Shaping a nanobody against a DUF6894 domain

One leucine, set in a loop of the target, is a gathering point for the starting nanobody's CDR3. The target is a DUF6894 domain-containing protein from Hyphomicrobiales. Every structure and binding effect here is a model prediction, and none comes from an experiment.

Target sequence: MPRYFFNLNLEGEVVPDLEGQDFRDADEAWEATLAMARNLMQTEFSRPVNWTACYFQVTDEAGDIVHEFPFVEAINLSHPMH

Starting nanobody: QVQLVESGGGLVQAGDSLRLSCAASGRFFSLFAMGWFRQALGKEREFVAVISSSGGSTYYTDSVKGRFTISRDNAKNTVYLQMNSLKPEDTAVYYCARFKSLNMGGYTTPENYNYWGQGTQVTVSS

Backbone model:
Amino acid sequence: MPRYFFNLNLEGEVVPDLEGQDFRDADEAWEATLAMARNLMQTEFSRPVNWTACYFQVTDEAGDIVHEFPFVEAINLSHPMH
Amino acid sequence: QVQLVESGGGLVQAGDSLRLSCAASGRFFSLFAMGWFRQALGKEREFVAVISSSGGSTYYTDSVKGRFTISRDNAKNTVYLQMNSLKPEDTAVYYCARFKSLNMGGYTTPENYNYWGQGTQVTVSS
Repeated sequence: MPRYFFNLNLEGEVVPDLEGQDFRDADEAWEATLAMARNLMQTEFSRPVNWTACYFQVTDEAGDIVHEFPFVEAINLSHPMH
Repeated sequence: QVQLVESGGGLVQAGDSLRLSCAASGRFFSLFAMGWFRQALGKEREFVAVISSSGGSTYYTDSVKGRFTISRDNAKNTVYLQMNSLKPEDTAVYYCARFKSLNMGGYTTPENYNYWGQGTQVTVSS
């Protein structure tokens, strides 16, 4: 299975993924990106983070960018539970 | 952006205790694991202890297990190292460092930490 690295940009600070995770393909990696962004925002929702200035940059083992995922997309694509 | 400032070092006798503090500036402190390293004169910087972002997991080098305790207070952006039963071989400059990733893989490797304090000297005499 291909390995993907979920590098994070937090208001301009680069936070590299040192381990990576294996997924079937880039579409599955994208679904994981959405889940990770939601989890981070839920875990840190009480802190003064400007999530509009945060995004993931997902790369493959060759270092090529597979996709970029602004955190605001997780807000727009998510429906809050009742 | 992130600054780390250690304090609490000093000259003590074998068997004494010291508590080191590391004050972190900037945002996102609670997202990152924090570590303590030490460097004795003429030696390479070595891993001492690490604490996960939440404080739920801690790991120590074998020579300090049972004597040193790492802790953190995310509300104060501060990491602590309680050092009990100090020995002359604990003499070193102690450095606080922030892990560069949200995971902890390779936490004993100094190259995986991207912010470092200037260090605080701990000297333990016989």

Residues are numbered sequentially along each chain, with no antibody numbering scheme. That leucine is the target's Leu18. The binder's CDR3 also reaches target residues Glu13, Val15, Pro16, Asp17 and Glu19, while its CDR1 meets Leu10, Glu11, Val15, Glu44 and Val49. Each step makes one substitution in the running best, which at first is the starting nanobody.

1. With Ser101Asn in CDR3, the binder is expected to bind far less tightly. Serine hydrogen-bonds to the backbone of the target's Pro16 and rests against Leu18, whereas the variant has no reliable pose. Asparagine can form hydrogen bonds too, but is probably too large for this spot.

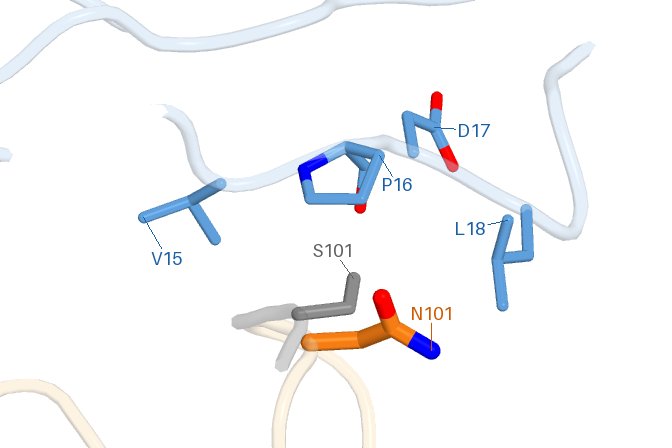
Ser101Asn near the target's Pro16 and Leu18, with the old side chain gray, the new one orange and target residues blue. Dashes in these pictures mark polar contacts in a single prediction; a bond that most other predictions lack is treated as absent in the text.

2. So here's the deal with Ser30Ile in CDR1: it is predicted to bind much better. Serine's hydrogen bond to the target's Glu44 gives way to isoleucine's contacts with Thr43 and Phe45. The binder's Phe28 and Leu31 also gain Phe45, and Leu31 leaves Glu44. A hydrophobic cluster around that ring seems worth more than the polar bond. This becomes the running best.

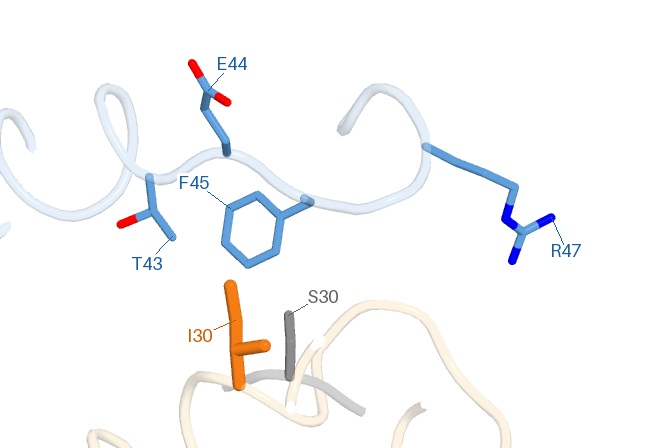
Ser30Ile with the target's Thr43, Glu44 and Phe45.

3. The Ser101Tyr variant, built from the running best, is predicted to be by far the weaker binder. Serine's hold on the target's Pro16 and Leu18 is replaced by no dependable pose at all. Tyrosine keeps a hydroxyl, but on a long ring that likely cannot fit so near the target's backbone.

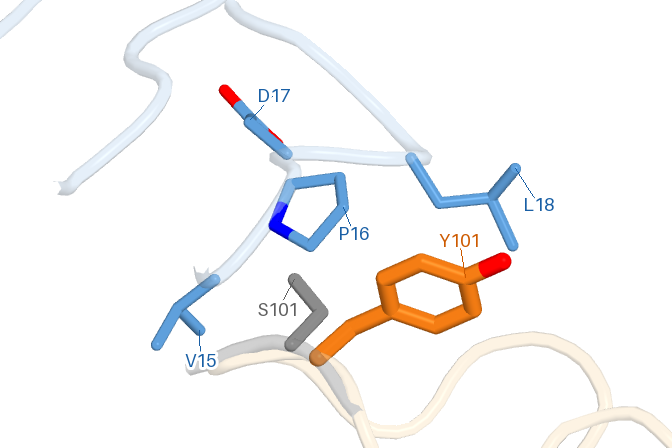
Ser101Tyr beside the target's Pro16 and Leu18.

4. The computed affinity of Leu102Phe, in CDR3, comes out far behind the running best. Leucine touches the target's Leu8 and Val15, while phenylalanine keeps only Val15. Both are hydrophobic, so the trouble may be shape, with a flat, rigid ring fitting poorly against these strand residues.

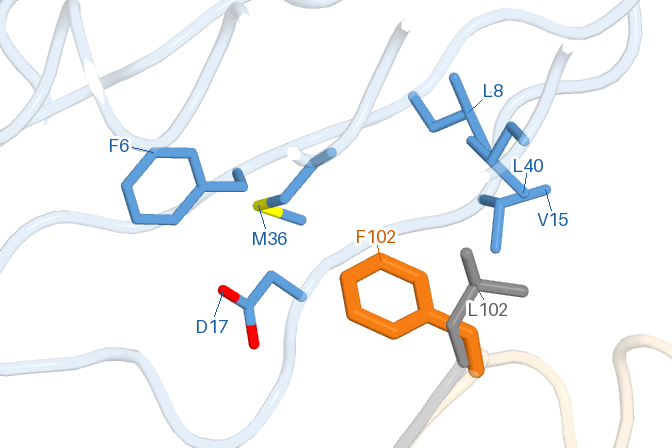
Leu102Phe with the target's Leu8, Val15 and Leu40.

5. With Phe28Val in CDR1, the binder is expected to hold on far less tightly. Phenylalanine spans the target's Leu10, Phe45 and Val49, and with valine the complex cannot be placed with confidence. The shorter side chain presumably cannot bridge this hydrophobic patch.

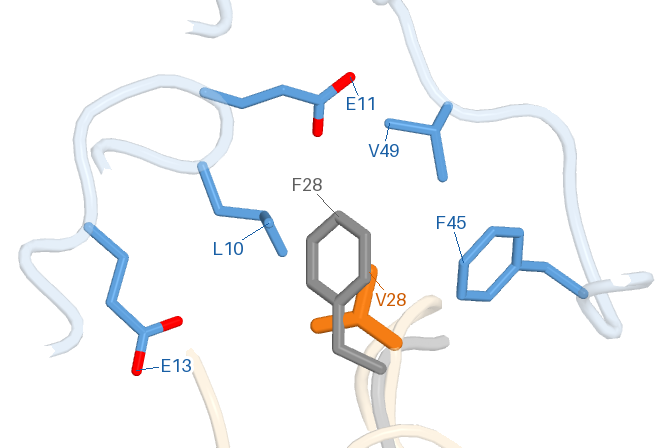
Phe28Val among the target's Leu10, Phe45 and Val49.

6. As for Asn114Phe in CDR3, it is modelled to bind much worse. Asparagine grazes the target's Glu13, and phenylalanine only brushes Pro16. The binder's Arg27 gains contact with Arg47, but its Lys100 loses Pro16 and its Asn112 loses Leu18. The ring may disturb CDR3 while adding little contact of its own.

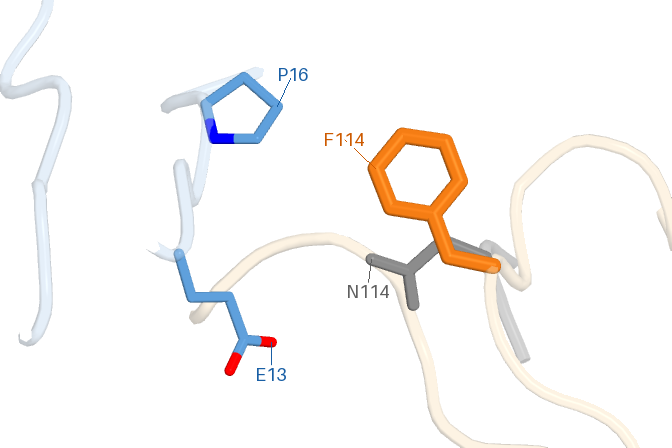
Asn114Phe near the target's Glu13 and Pro16.

7. Built from the running best, Asn112Lys in CDR3 is the weaker binder in the prediction. Both side chains lie against the target's Leu18, so the contacts don't explain the drop. One possibility is that a charge sits badly beside this nonpolar residue.

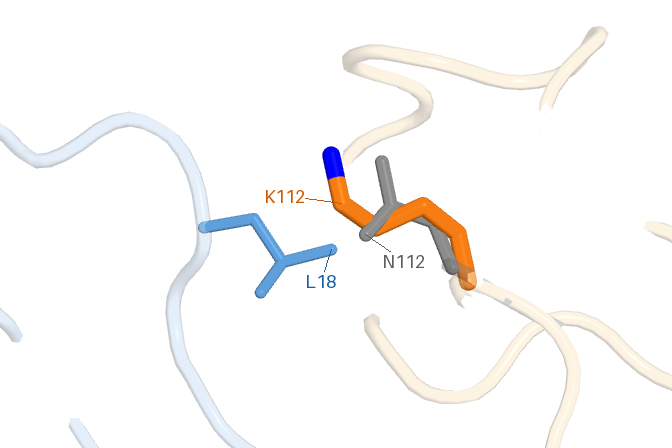
Asn112Lys beside the target's Leu18.

8. The predicted affinity of Phe99Asn, also in CDR3, falls far behind. Phenylalanine lies against the target's Leu18, which asparagine hardly reaches, and the binder's Ser101 loses its hydrogen bond to Pro16. The ring probably both covers the leucine and steadies the loop.

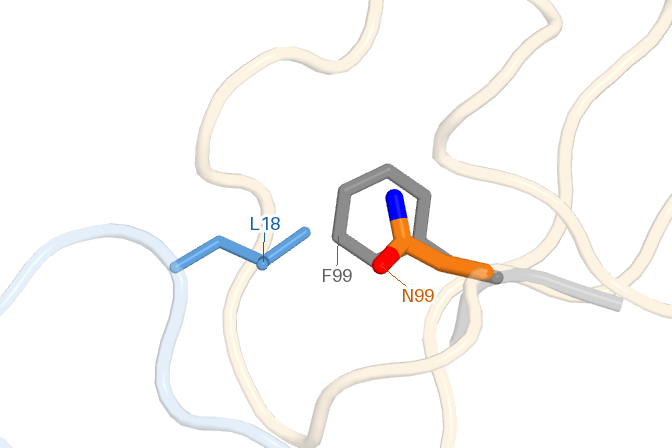
Phe99Asn beside the target's Leu18.

9. With Phe32Ile in CDR1, binding is expected to be far weaker. Phenylalanine sits against the target's Val15, while the isoleucine variant finds no trustworthy pose. Hydrophobicity alone appears insufficient, and the ring's size or flatness may be what counts.

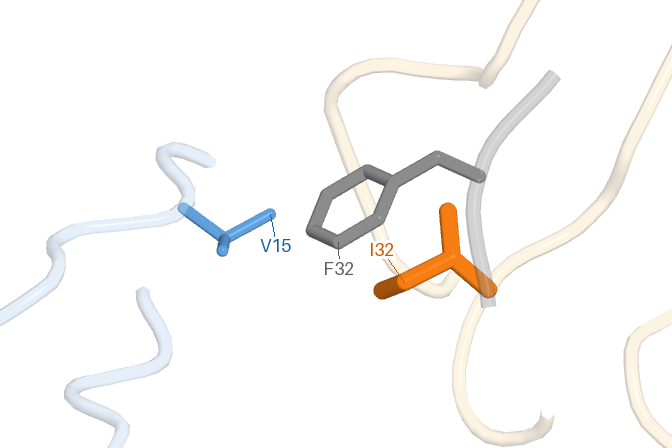
Phe32Ile next to the target's Val15.

10. Here's the deal with Leu31Lys in CDR1: it is predicted to bind far worse. Leucine nestles against the target's helical Leu40 and its loop residue Phe45. With lysine, no pose is convincing, plausibly because burying a charge in that greasy cluster is costly.

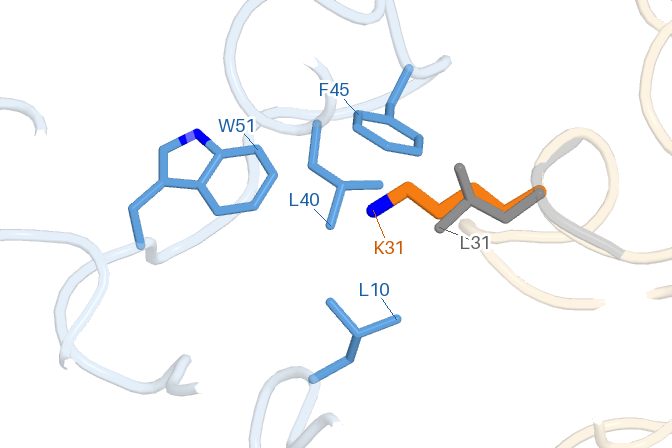
Leu31Lys, laid onto the earlier design's pose, with the target's Leu40 and Phe45.

11. The Phe99Tyr variant, built from the running best, is predicted to be the stronger binder. Tyrosine keeps the contact with the target's Leu18, and the binder's Lys100 loses Pro16. Together with the asparagine result, this suggests a need for a ring, though the contacts don't show why the hydroxyl helps. The running best now carries Ser30Ile and Phe99Tyr.

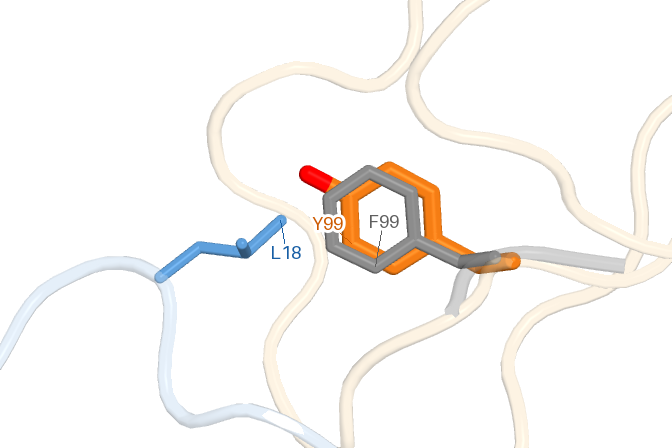
Phe99Tyr against the target's Leu18.

12. Set against that running best, the computed affinity of Met104Ile in CDR3 comes out behind. Both residues only skim the target's Glu19, and the binder's Lys100 even regains Pro16. The contacts offer no explanation, although isoleucine's branching could alter the loop's shape.

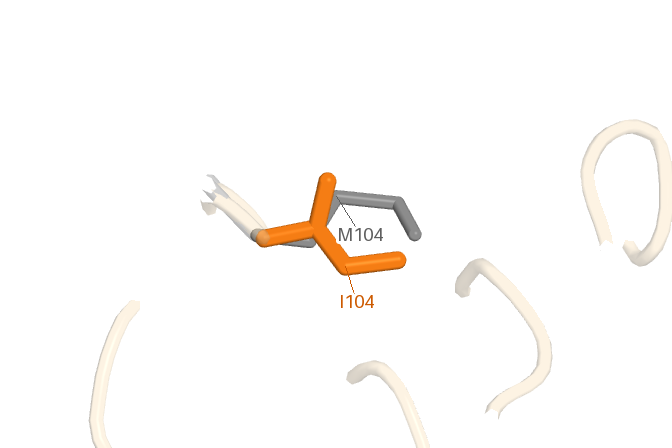
Met104Ile, with no target residue close enough to be drawn.

13. With Tyr115Lys in CDR3, the binder is expected to bind less tightly. Tyrosine hydrogen-bonds to the target's Glu13, whereas lysine scarcely meets it. An opposite charge is apparently no replacement for a well-placed hydroxyl on a rigid ring.

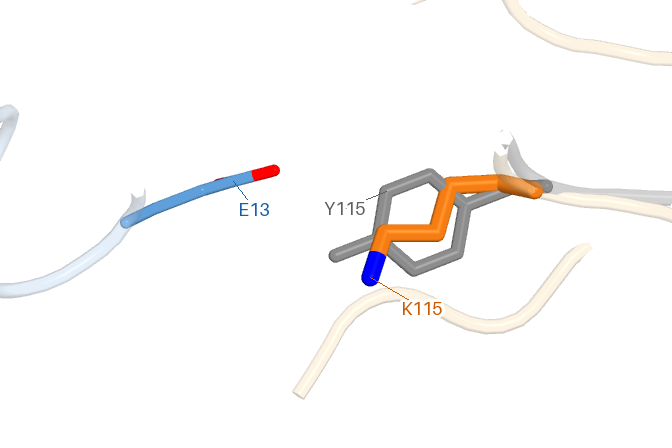
Tyr115Lys near the target's Glu13.

14. And the Arg98Lys variant, in CDR3? It is modelled to bind worse. Both residues form a salt bridge with the target's Glu13, so the contacts leave the difference unexplained. Arginine's broad, flat tip may grip the carboxylate better.

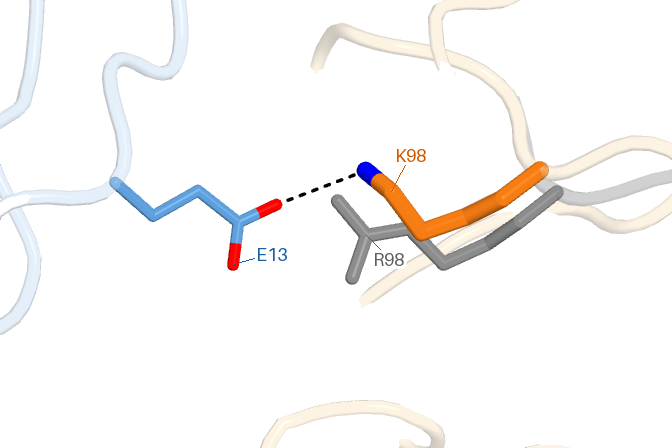
Arg98Lys facing the target's Glu13.

15. Built from the running best, Ser101Ile is predicted to be much the weaker binder. Isoleucine lacks the hydroxyl that serine offers the backbone of the target's Pro16, and the pose becomes uncertain. Asparagine, tyrosine and isoleucine are all larger than serine, which points to limited room.

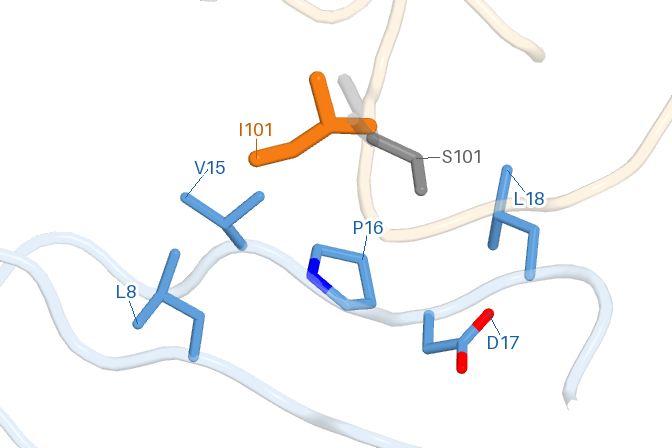
Ser101Ile, laid onto the earlier design's pose, near the target's Val15, Pro16 and Leu18.

16. The predicted affinity of Arg27Lys, in CDR1, comes out ahead of the running best. Lysine keeps arginine's salt bridge to the target's Glu11 and its contact with Arg47. It also touches Val49 and hydrogen-bonds to the backbone of Pro48, so its slimmer tip seems to suit this loop. The substitution is kept.

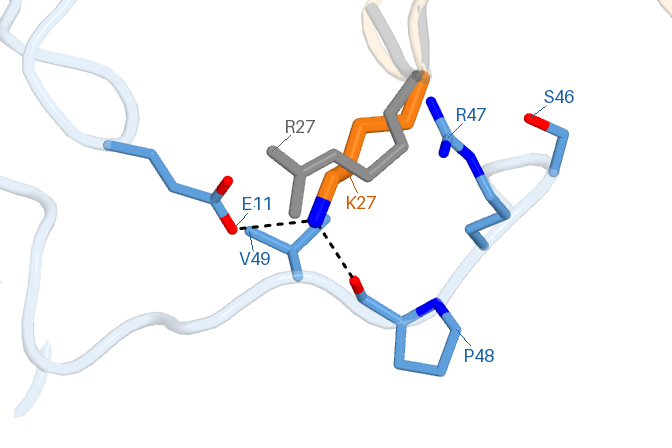
Arg27Lys with the target's Glu11, Arg47, Pro48 and Val49.

The best design overall combines Ser30Ile, Phe99Tyr and Arg27Lys. It is predicted to bind far better than the starting nanobody, and its interface is modelled with confidence.

Final nanobody: QVQLVESGGGLVQAGDSLRLSCAASGKFFILFAMGWFRQALGKEREFVAVISSSGGSTYYTDSVKGRFTISRDNAKNTVYLQMNSLKPEDTAVYYCARYKSLNMGGYTTPENYNYWGQGTQVTVSS

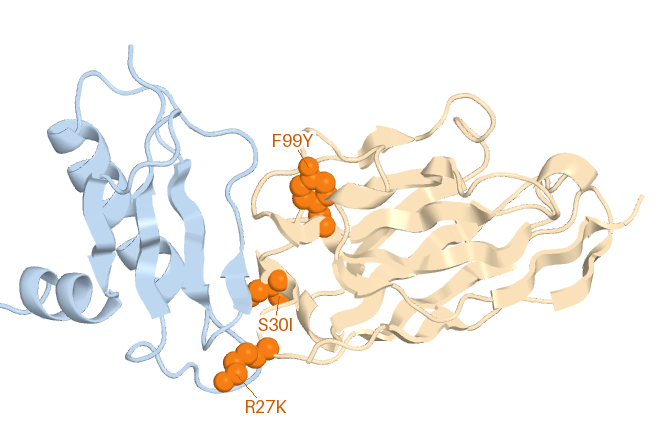
The final complex, with the target pale blue, the binder pale orange and the side chains that differ from the start as orange spheres.

So what does this target want? In CDR1, the predictions favor a hydrophobic cluster of Phe28, Ile30 and Leu31 around the target's Phe45, with Phe32 against its Val15. In CDR3, they favor an aromatic ring at 99, preferably tyrosine, on the target's Leu18, a small serine at 101 bonding to the Pro16 backbone, and leucine at 102 against Val15. The binder's Asn103 and Gly105 also hydrogen-bond to Asp17 and Glu19, but no step tests them.

The target's glutamates call for particular partners. The predictions favor lysine at binder position 27 for Glu11, but arginine at 98 and tyrosine at 115 for Glu13. They argue against enlarging Ser101, trading the rings at 28, 32 or 99 for smaller side chains, placing lysine at 31, 112 or 115, and introducing phenylalanine at 102 or 114 or isoleucine at 104.